User: The target is endoribonuclease L-PSP from Actinomycetes.

Target sequence: MPRRIISTPDAPEYTGYSQAVKVGNTVYVAGTVGVDLATGELAGPTVQEQTRQSLRNCQTILRAGGAELSDAVMVHTLLMRPEDADGVIEVFEEFFPDVRPPRCVSKLGVDRPGILVSIAMVAVTE

Starting nanobody, numbered sequentially along its chain: QVQLVETGGGLVQPGGSLRLSCTASGFRSGPFETTWYRQAPGKQRELVAVISGTGDTINYTDSVRGRFTISRDNTKNMVYLQMNSLKPEDTAVYYCNVLLDDSWGQGTQVTVSS

Predicted structure:
Amino acid sequence: MPRRIISTPDAPEYTGYSQAVKVGNTVYVAGTVGVDLATGELAGPTVQEQTRQSLRNCQTILRAGGAELSDAVMVHTLLMRPEDADGVIEVFEEFFPDVRPPRCVSKLGVDRPGILVSIAMVAVTE
Amino acid sequence: QVQLVETGGGLVQPGGSLRLSCTASGFRSGPFETTWYRQAPGKQRELVAVISGTGDTINYTDSVRGRFTISRDNTKNMVYLQMNSLKPEDTAVYYCNVLLDDSWGQGTQVTVSS
Repeated sequence: MPRRIISTPDAPEYTGYSQAVKVGNTVYVAGTVGVDLATGELAGPTVQEQTRQSLRNCQTILRAGGAELSDAVMVHTLLMRPEDADGVIEVFEEFFPDVRPPRCVSKLGVDRPGILVSIAMVAVTE
Repeated sequence: QVQLVETGGGLVQPGGSLRLSCTASGFRSGPFETTWYRQAPGKQRELVAVISGTGDTINYTDSVRGRFTISRDNTKNMVYLQMNSLKPEDTAVYYCNVLLDDSWGQGTQVTVSS
């Protein structure tokens, strides 16, 4: 199956990697931070604000690839501070009220001022 | 392709001044929060100054406060670091980076030496 690079100006862009890659009916979304493109800044100082915006950014990228958040089959949460884990769960309950995708949590390996969370995911359509 | 390039470094005497530039290209959205970092030989990279995408919020590390000024011109996609009253302790490679990026460019060398 040919690989398709997913690229949209409506979500955060990176110098070192693609926003997502699509293969067949599967979309692989790179680690996505909670930047609000309207301001160019993190959506807020809390993990809840950043998780919410990161998931919105993931949804934008997924839609550019023909998928939706509800198509997520694996989510990787990269977390700066272990104590923020419950805050991430609160937002995931909001965005995935019915069927929550499998999820793992790792330490965020890049120390950037103010960034608390980055979210990567895999989505499969049909 | 998105890119950030640092320029403006050089050799200067203590008490002198330099102006560093961070040029952004290829971004289709923004402007983004931008940070200047520096790395001296044998040390870890450290934050120097932060400017919000709009330019309205600015912060500095304590050792440069009052001597360095971060600013931006969003019509040119440029972020600047004006460095005044330079000290030998400011000798380092200076890097700019945006909130979204986990890779580093070449940087620009600043050397403060009598």

Every structure and binding outcome discussed here is computed rather than measured.

What is the net effect on binding of the binder changes F27A and P31F, both in CDR1?

Reply: The starting design has no reliable pose, so neither residue has contacts to describe. The prediction is a net loss in binding. The variant's placement is also uncertain, leaving the loss unexplained.

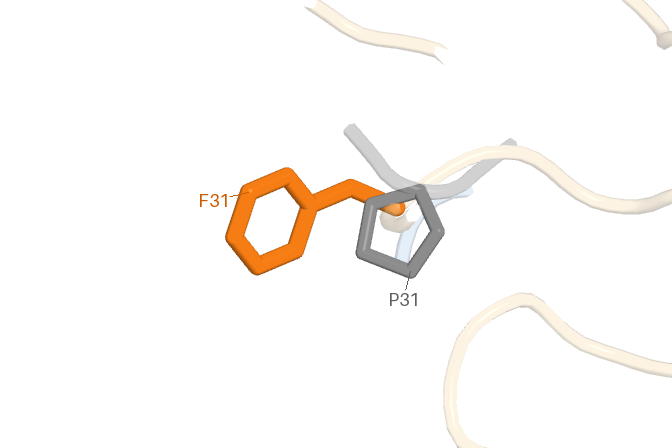
P31F is shown with the old side chain gray and the new one orange; target residues, blue in close-ups, are too distant to appear here. These views use one predicted model apiece and draw its polar contacts as dashes; a bond that most other predictions lack is treated as absent in the text.

User: Explain what R28Y in CDR1 and L100P in CDR3 do to the starting design's binding.

Reply: Neither original residue has dependable contacts. The pair is predicted to impair binding. No trustworthy pose emerges to show why, and the starting design stays.

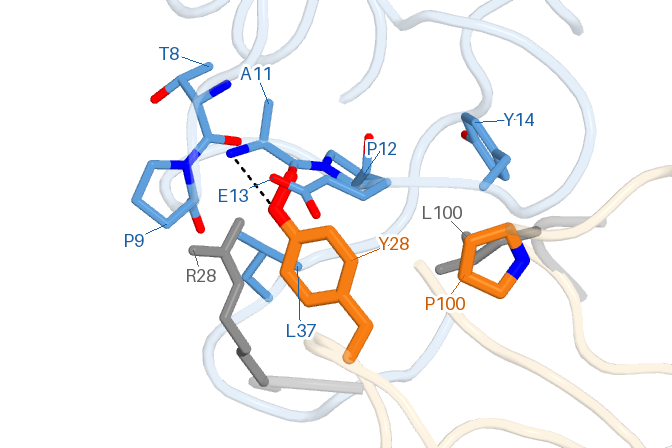
R28Y and L100P are shown near target P9, E13, Y14 and L37, with the old binder laid onto the new pose.

User: Would you expect L100Q and D101N, both in CDR3, to help the binder engage the target?

Reply: L100 and D101 have no established partners. Yes, the pair should help greatly. A confident pose appears: binder Q100 rests against target P12 and Y14, hydrogen-bonds to the E13 backbone, and bonds through its own backbone to R112. Binder N101 sits against target T15, hydrogen-bonding to its side chain and backbone. Amides both donate and accept hydrogen bonds, which probably suits this loop, though neither change can be credited alone. This becomes the best design so far.

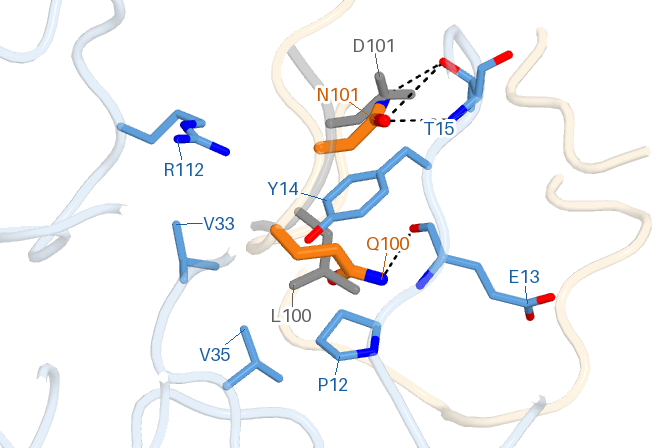
L100Q and D101N are shown with target P12, E13, Y14, T15 and R112.

User: With those carried forward, what is the net effect of S52H in CDR2 and S103G in CDR3?

Reply: Binder S52 grazes target E41, while S103 brushes target T15, G16 and Y17. A large net loss in binding is predicted, and the pose becomes unreliable. Histidine may fit poorly, or glycine may loosen CDR3.

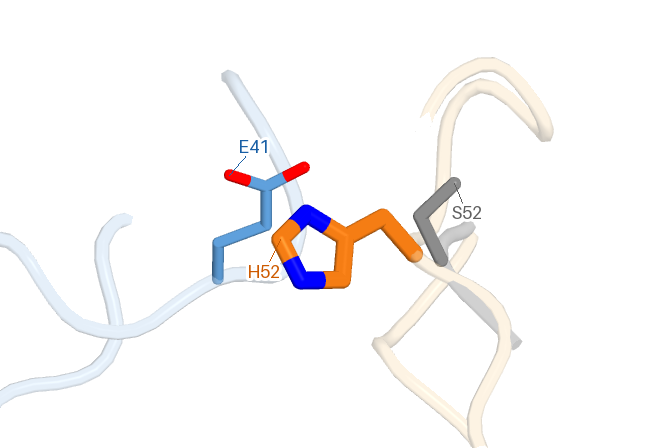
S52H is shown beside target E41.

User: Explain what F27Y in CDR1 and L99I in CDR3 do to binding.

Reply: Binder F27 lies against target E13, and L99 nestles among target V35, E41, L42 and I115. The pair leaves predicted binding about unchanged. Y27 keeps the E13 contact, and I99 keeps the hydrophobic partners but not E41. Elsewhere, binder S103 gains a hydrogen bond to target T15, while binder R28 loses its packing against E13. These small trades may cancel, and neither change is kept.

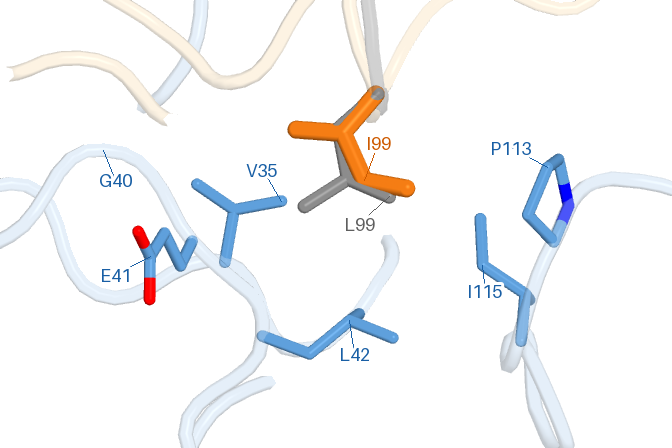
L99I is shown among target V35, E41, L42 and I115.

User: Would you expect S29I in CDR1 and S52E in CDR2 to help?

Reply: Binder S29 contacts target L37, and S52 only just reaches target E41. No, they should hinder engagement severely. No dependable pose remains. A glutamate at 52 could repel target E41, although the bulkier isoleucine might also be responsible.

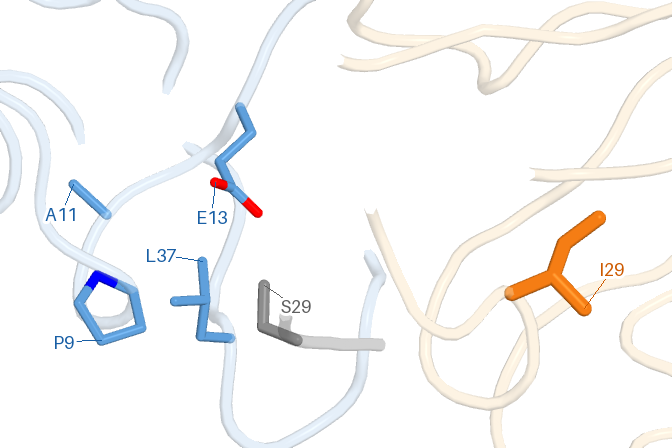
S29I is shown near target P9, E13 and L37, with the variant laid onto the earlier design's pose.

User: What is the net effect of altering the best design so far with F27L and S103Y?

Reply: Binder F27 leans on target E13, and S103 skims target T15 to Y17. The modelled result is a large net loss, with no settled pose. Position 27 may need an aromatic ring, or tyrosine may be too large at 103.

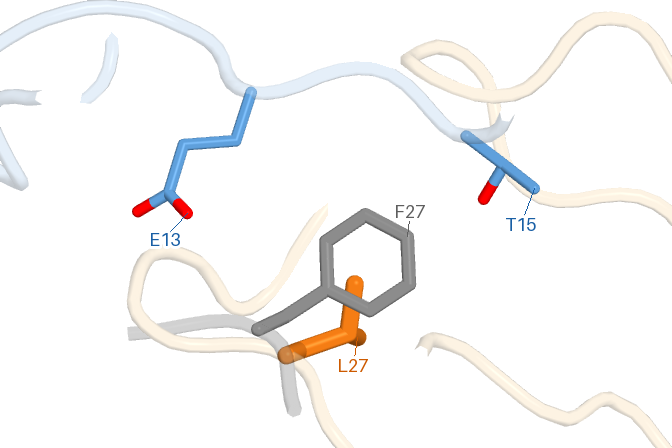
F27L is shown with target E13 and T15.

User: Explain what E33T in CDR1 and N101M in CDR3 do to binding.

Reply: Binder E33 shares a backbone-to-backbone hydrogen bond with target G40, and N101 hydrogen-bonds to target T15. Together the changes sharply impair predicted binding, and the binder cannot be placed reliably. Methionine cannot reproduce the amide's hydrogen bonds, a plausible cause, but threonine may contribute.

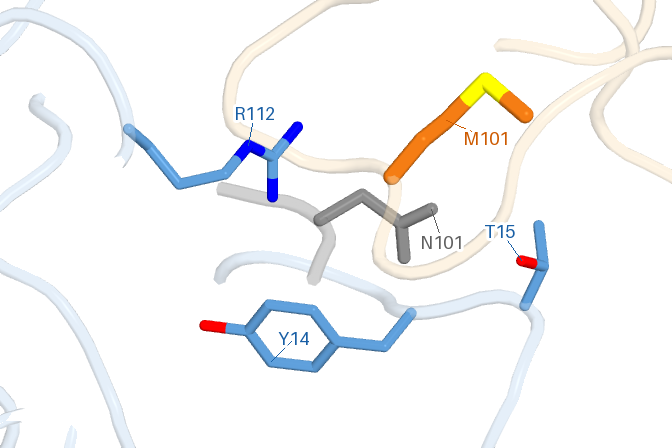
N101M is shown with target Y14, T15 and R112.

User: Would you expect L99M alone to help?

Reply: Binder L99 occupies the target's hydrophobic patch of V35, L42 and I115. No, it should strongly hinder engagement. The pose becomes uncertain, so hydrophobicity alone seems insufficient. The patch may prefer compact, branched leucine or isoleucine to a longer, flexible chain.

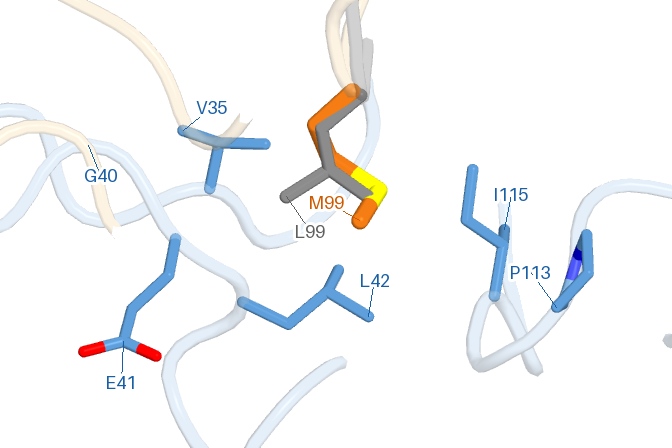
L99M is shown among target V35, L42, P113 and I115.

User: What is the net effect of R28K in CDR1?

Reply: Binder R28 hydrogen-bonds to target S7, lies against P9 and E13, and holds E13 through a salt bridge and a backbone hydrogen bond. A large net loss is predicted, leaving no credible pose. Lysine preserves the charge, which suggests that arginine's reach and flat, hydrogen-bonding guanidinium group matter.

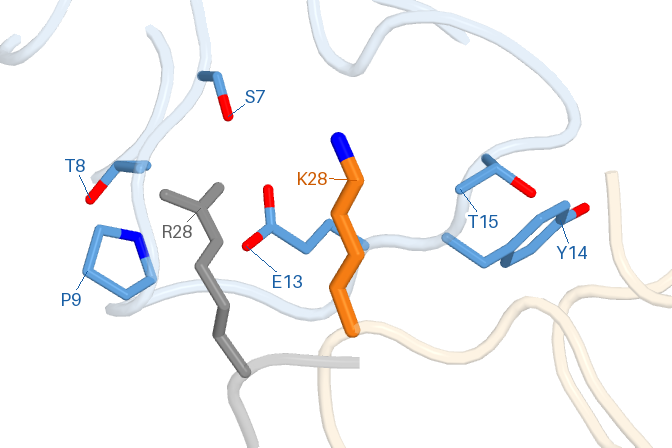
R28K is shown with target S7, P9 and E13.

User: Explain what G26A in CDR1 and L99D in CDR3 do to binding.

Reply: Binder G26 lightly contacts target E13, while L99 covers the hydrophobic patch. The pair is expected to impair binding greatly, and its pose is unresolved. Burying aspartate among nonpolar groups near target E41 is probably costly, though G26A's share is unknown.

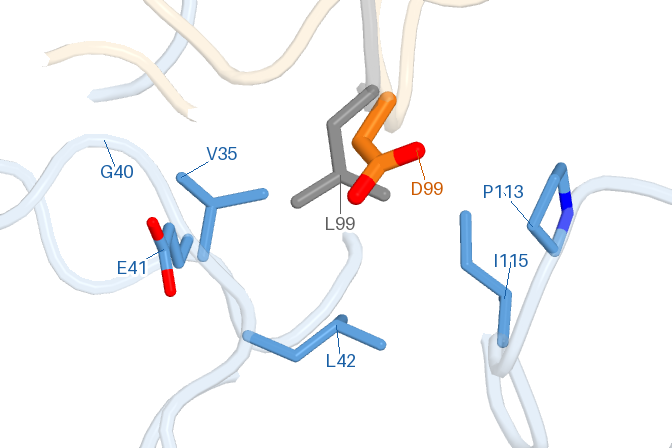
L99D is shown near target V35, E41, L42 and I115, with the variant laid onto the earlier design's pose.

User: Would you expect E33F to help?

Reply: Binder E33 meets target G40 backbone to backbone. No, the change should hinder engagement badly. No reliable pose survives. Although that bond needs no particular side chain, a bulky ring may keep the backbones apart.

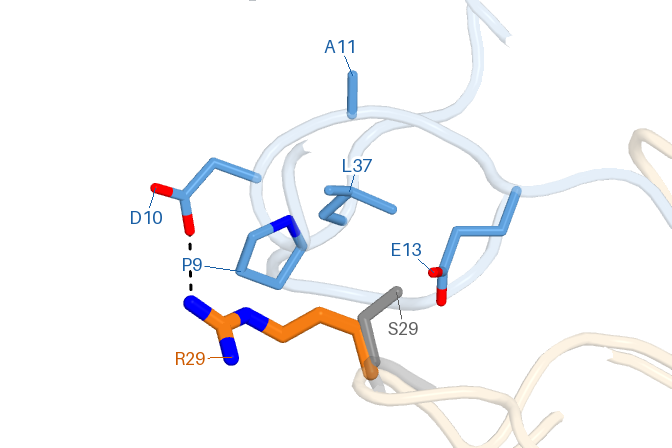
S29R is shown with target P9, D10 and L37.

User: What is the net effect of S29R in CDR1?

Reply: Binder S29 rests on target L37. Essentially no net effect is predicted. R29 instead contacts target P9 and forms a salt bridge with D10, gains that may merely offset leaving L37. Serine stays.

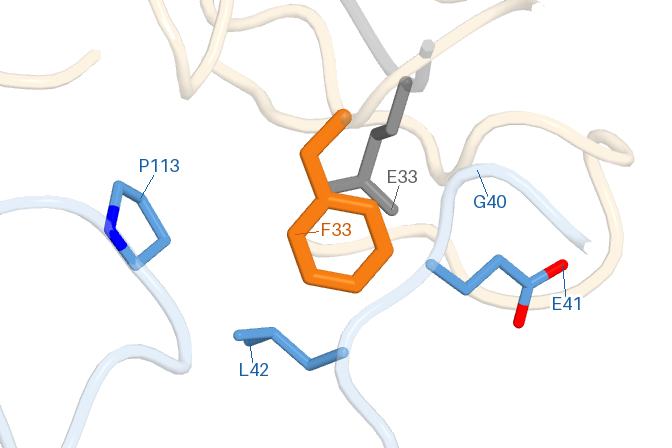
E33F is shown with target G40, E41, L42 and P113.

User: Explain what L99P does to binding.

Reply: Binder L99 fits against target V35, E41, L42 and I115. Proline severely impairs modelled binding, with no convincing pose. Its short ring probably covers the patch poorly and may bend the backbone leading into binder Q100 and N101.

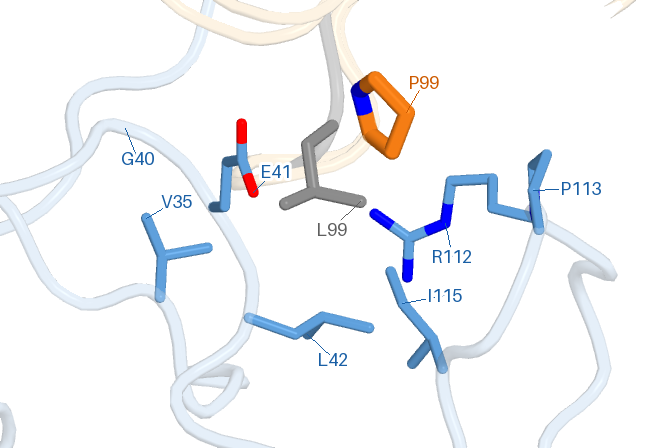
L99P is shown near target V35, L42 and I115, with the variant laid onto the earlier design's pose.

User: Would you expect E33S and S52K to help?

Reply: Binder E33 bonds to the backbone of target G40, and S52 grazes target E41. Yes, they should help. S33 keeps the backbone bond and adds a hydrogen bond to target E41, while K52 lies against that same glutamate. Replacing an acid with a small polar residue and adding a positive charge probably suits this acidic spot, although no salt bridge is modelled and neither change is isolated. Both join the best design so far.

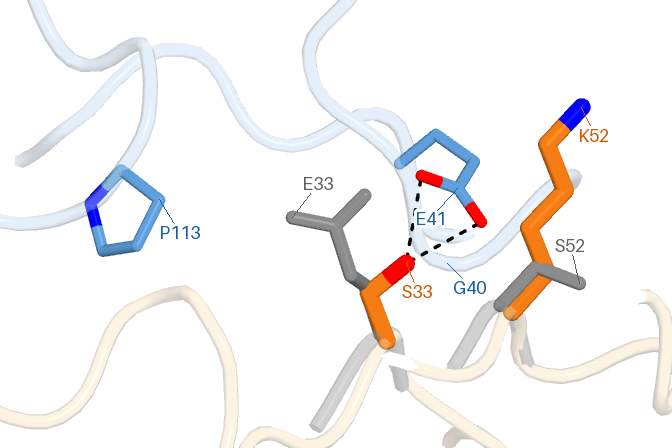
E33S and S52K are shown with target G40, E41 and P113.

User: What is the net effect of adding S103H to that design?

Reply: Binder S103 makes only glancing contact with target T15 and G16. The prediction is a large net loss, without a dependable pose. Such light contacts do not explain it well. Variants containing glycine or tyrosine here also lose, so serine may support the loop's shape while taking little room.

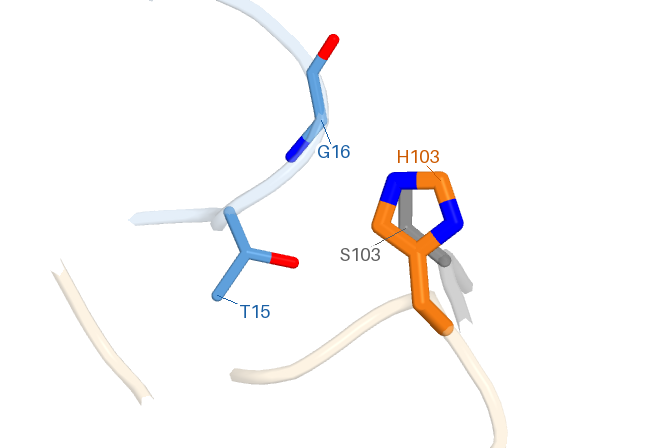
S103H is shown beside target T15 and G16.

User: Explain what G53A in CDR2 does to binding.

Reply: Binder G53 scarcely reaches target E41. The change enhances predicted binding and is kept. A53 sits against target G40 and its backbone hydrogen-bonds to E41, while binder S33 loses its bond to E41. The added methyl may fill a small gap and steady CDR2.

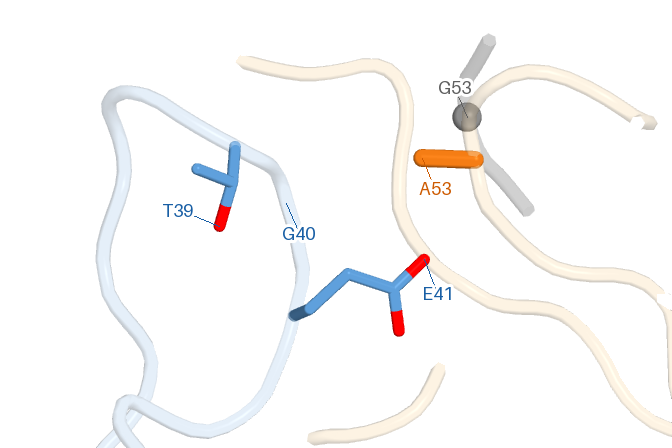
G53A is shown with target T39, G40 and E41.

User: Which design is best overall, and what does this target want from a binder?

Reply: The best design carries E33S, S52K, G53A, L100Q and D101N. It has a confident pose and is predicted to bind far better than the start.

Final sequence: QVQLVETGGGLVQPGGSLRLSCTASGFRSGPFSTTWYRQAPGKQRELVAVIKATGDTINYTDSVRGRFTISRDNTKNMVYLQMNSLKPEDTAVYYCNVLQNDSWGQGTQVTVSS

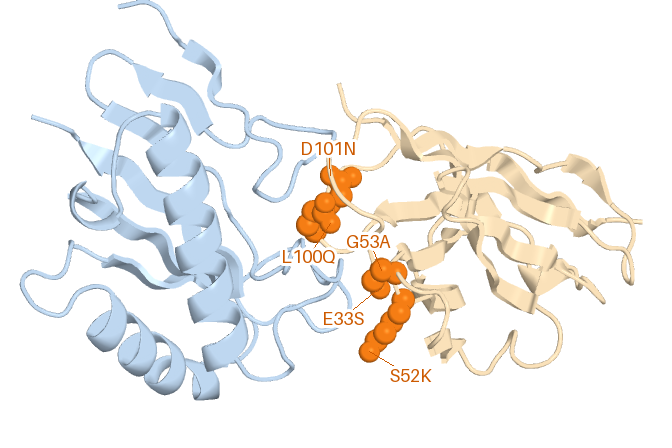
The final complex is shown with the target pale blue, the binder pale orange and side chains that differ from the start as orange spheres.

The predictions favor a CDR3 with a branched hydrophobic residue at 99 for target V35, L42 and I115, followed by amides at 100 and 101 for the target's P12 to T15 stretch. Binder D102 adds contacts with target Y17, V110 and R112.

In CDR1, they favor arginine at 28 for target S7 and E13, and probably an aromatic at 27, while binder F32 covers target V35, L37 and G40. Facing target G40 and E41, they favor serine at 33 together with lysine at 52, plus alanine at 53.

They argue against lysine at 28, phenylalanine at 33, methionine or proline at 99, and histidine at 103. Acids at 52 or 99 and methionine at 101 also look unfavorable, though that evidence comes only from paired changes.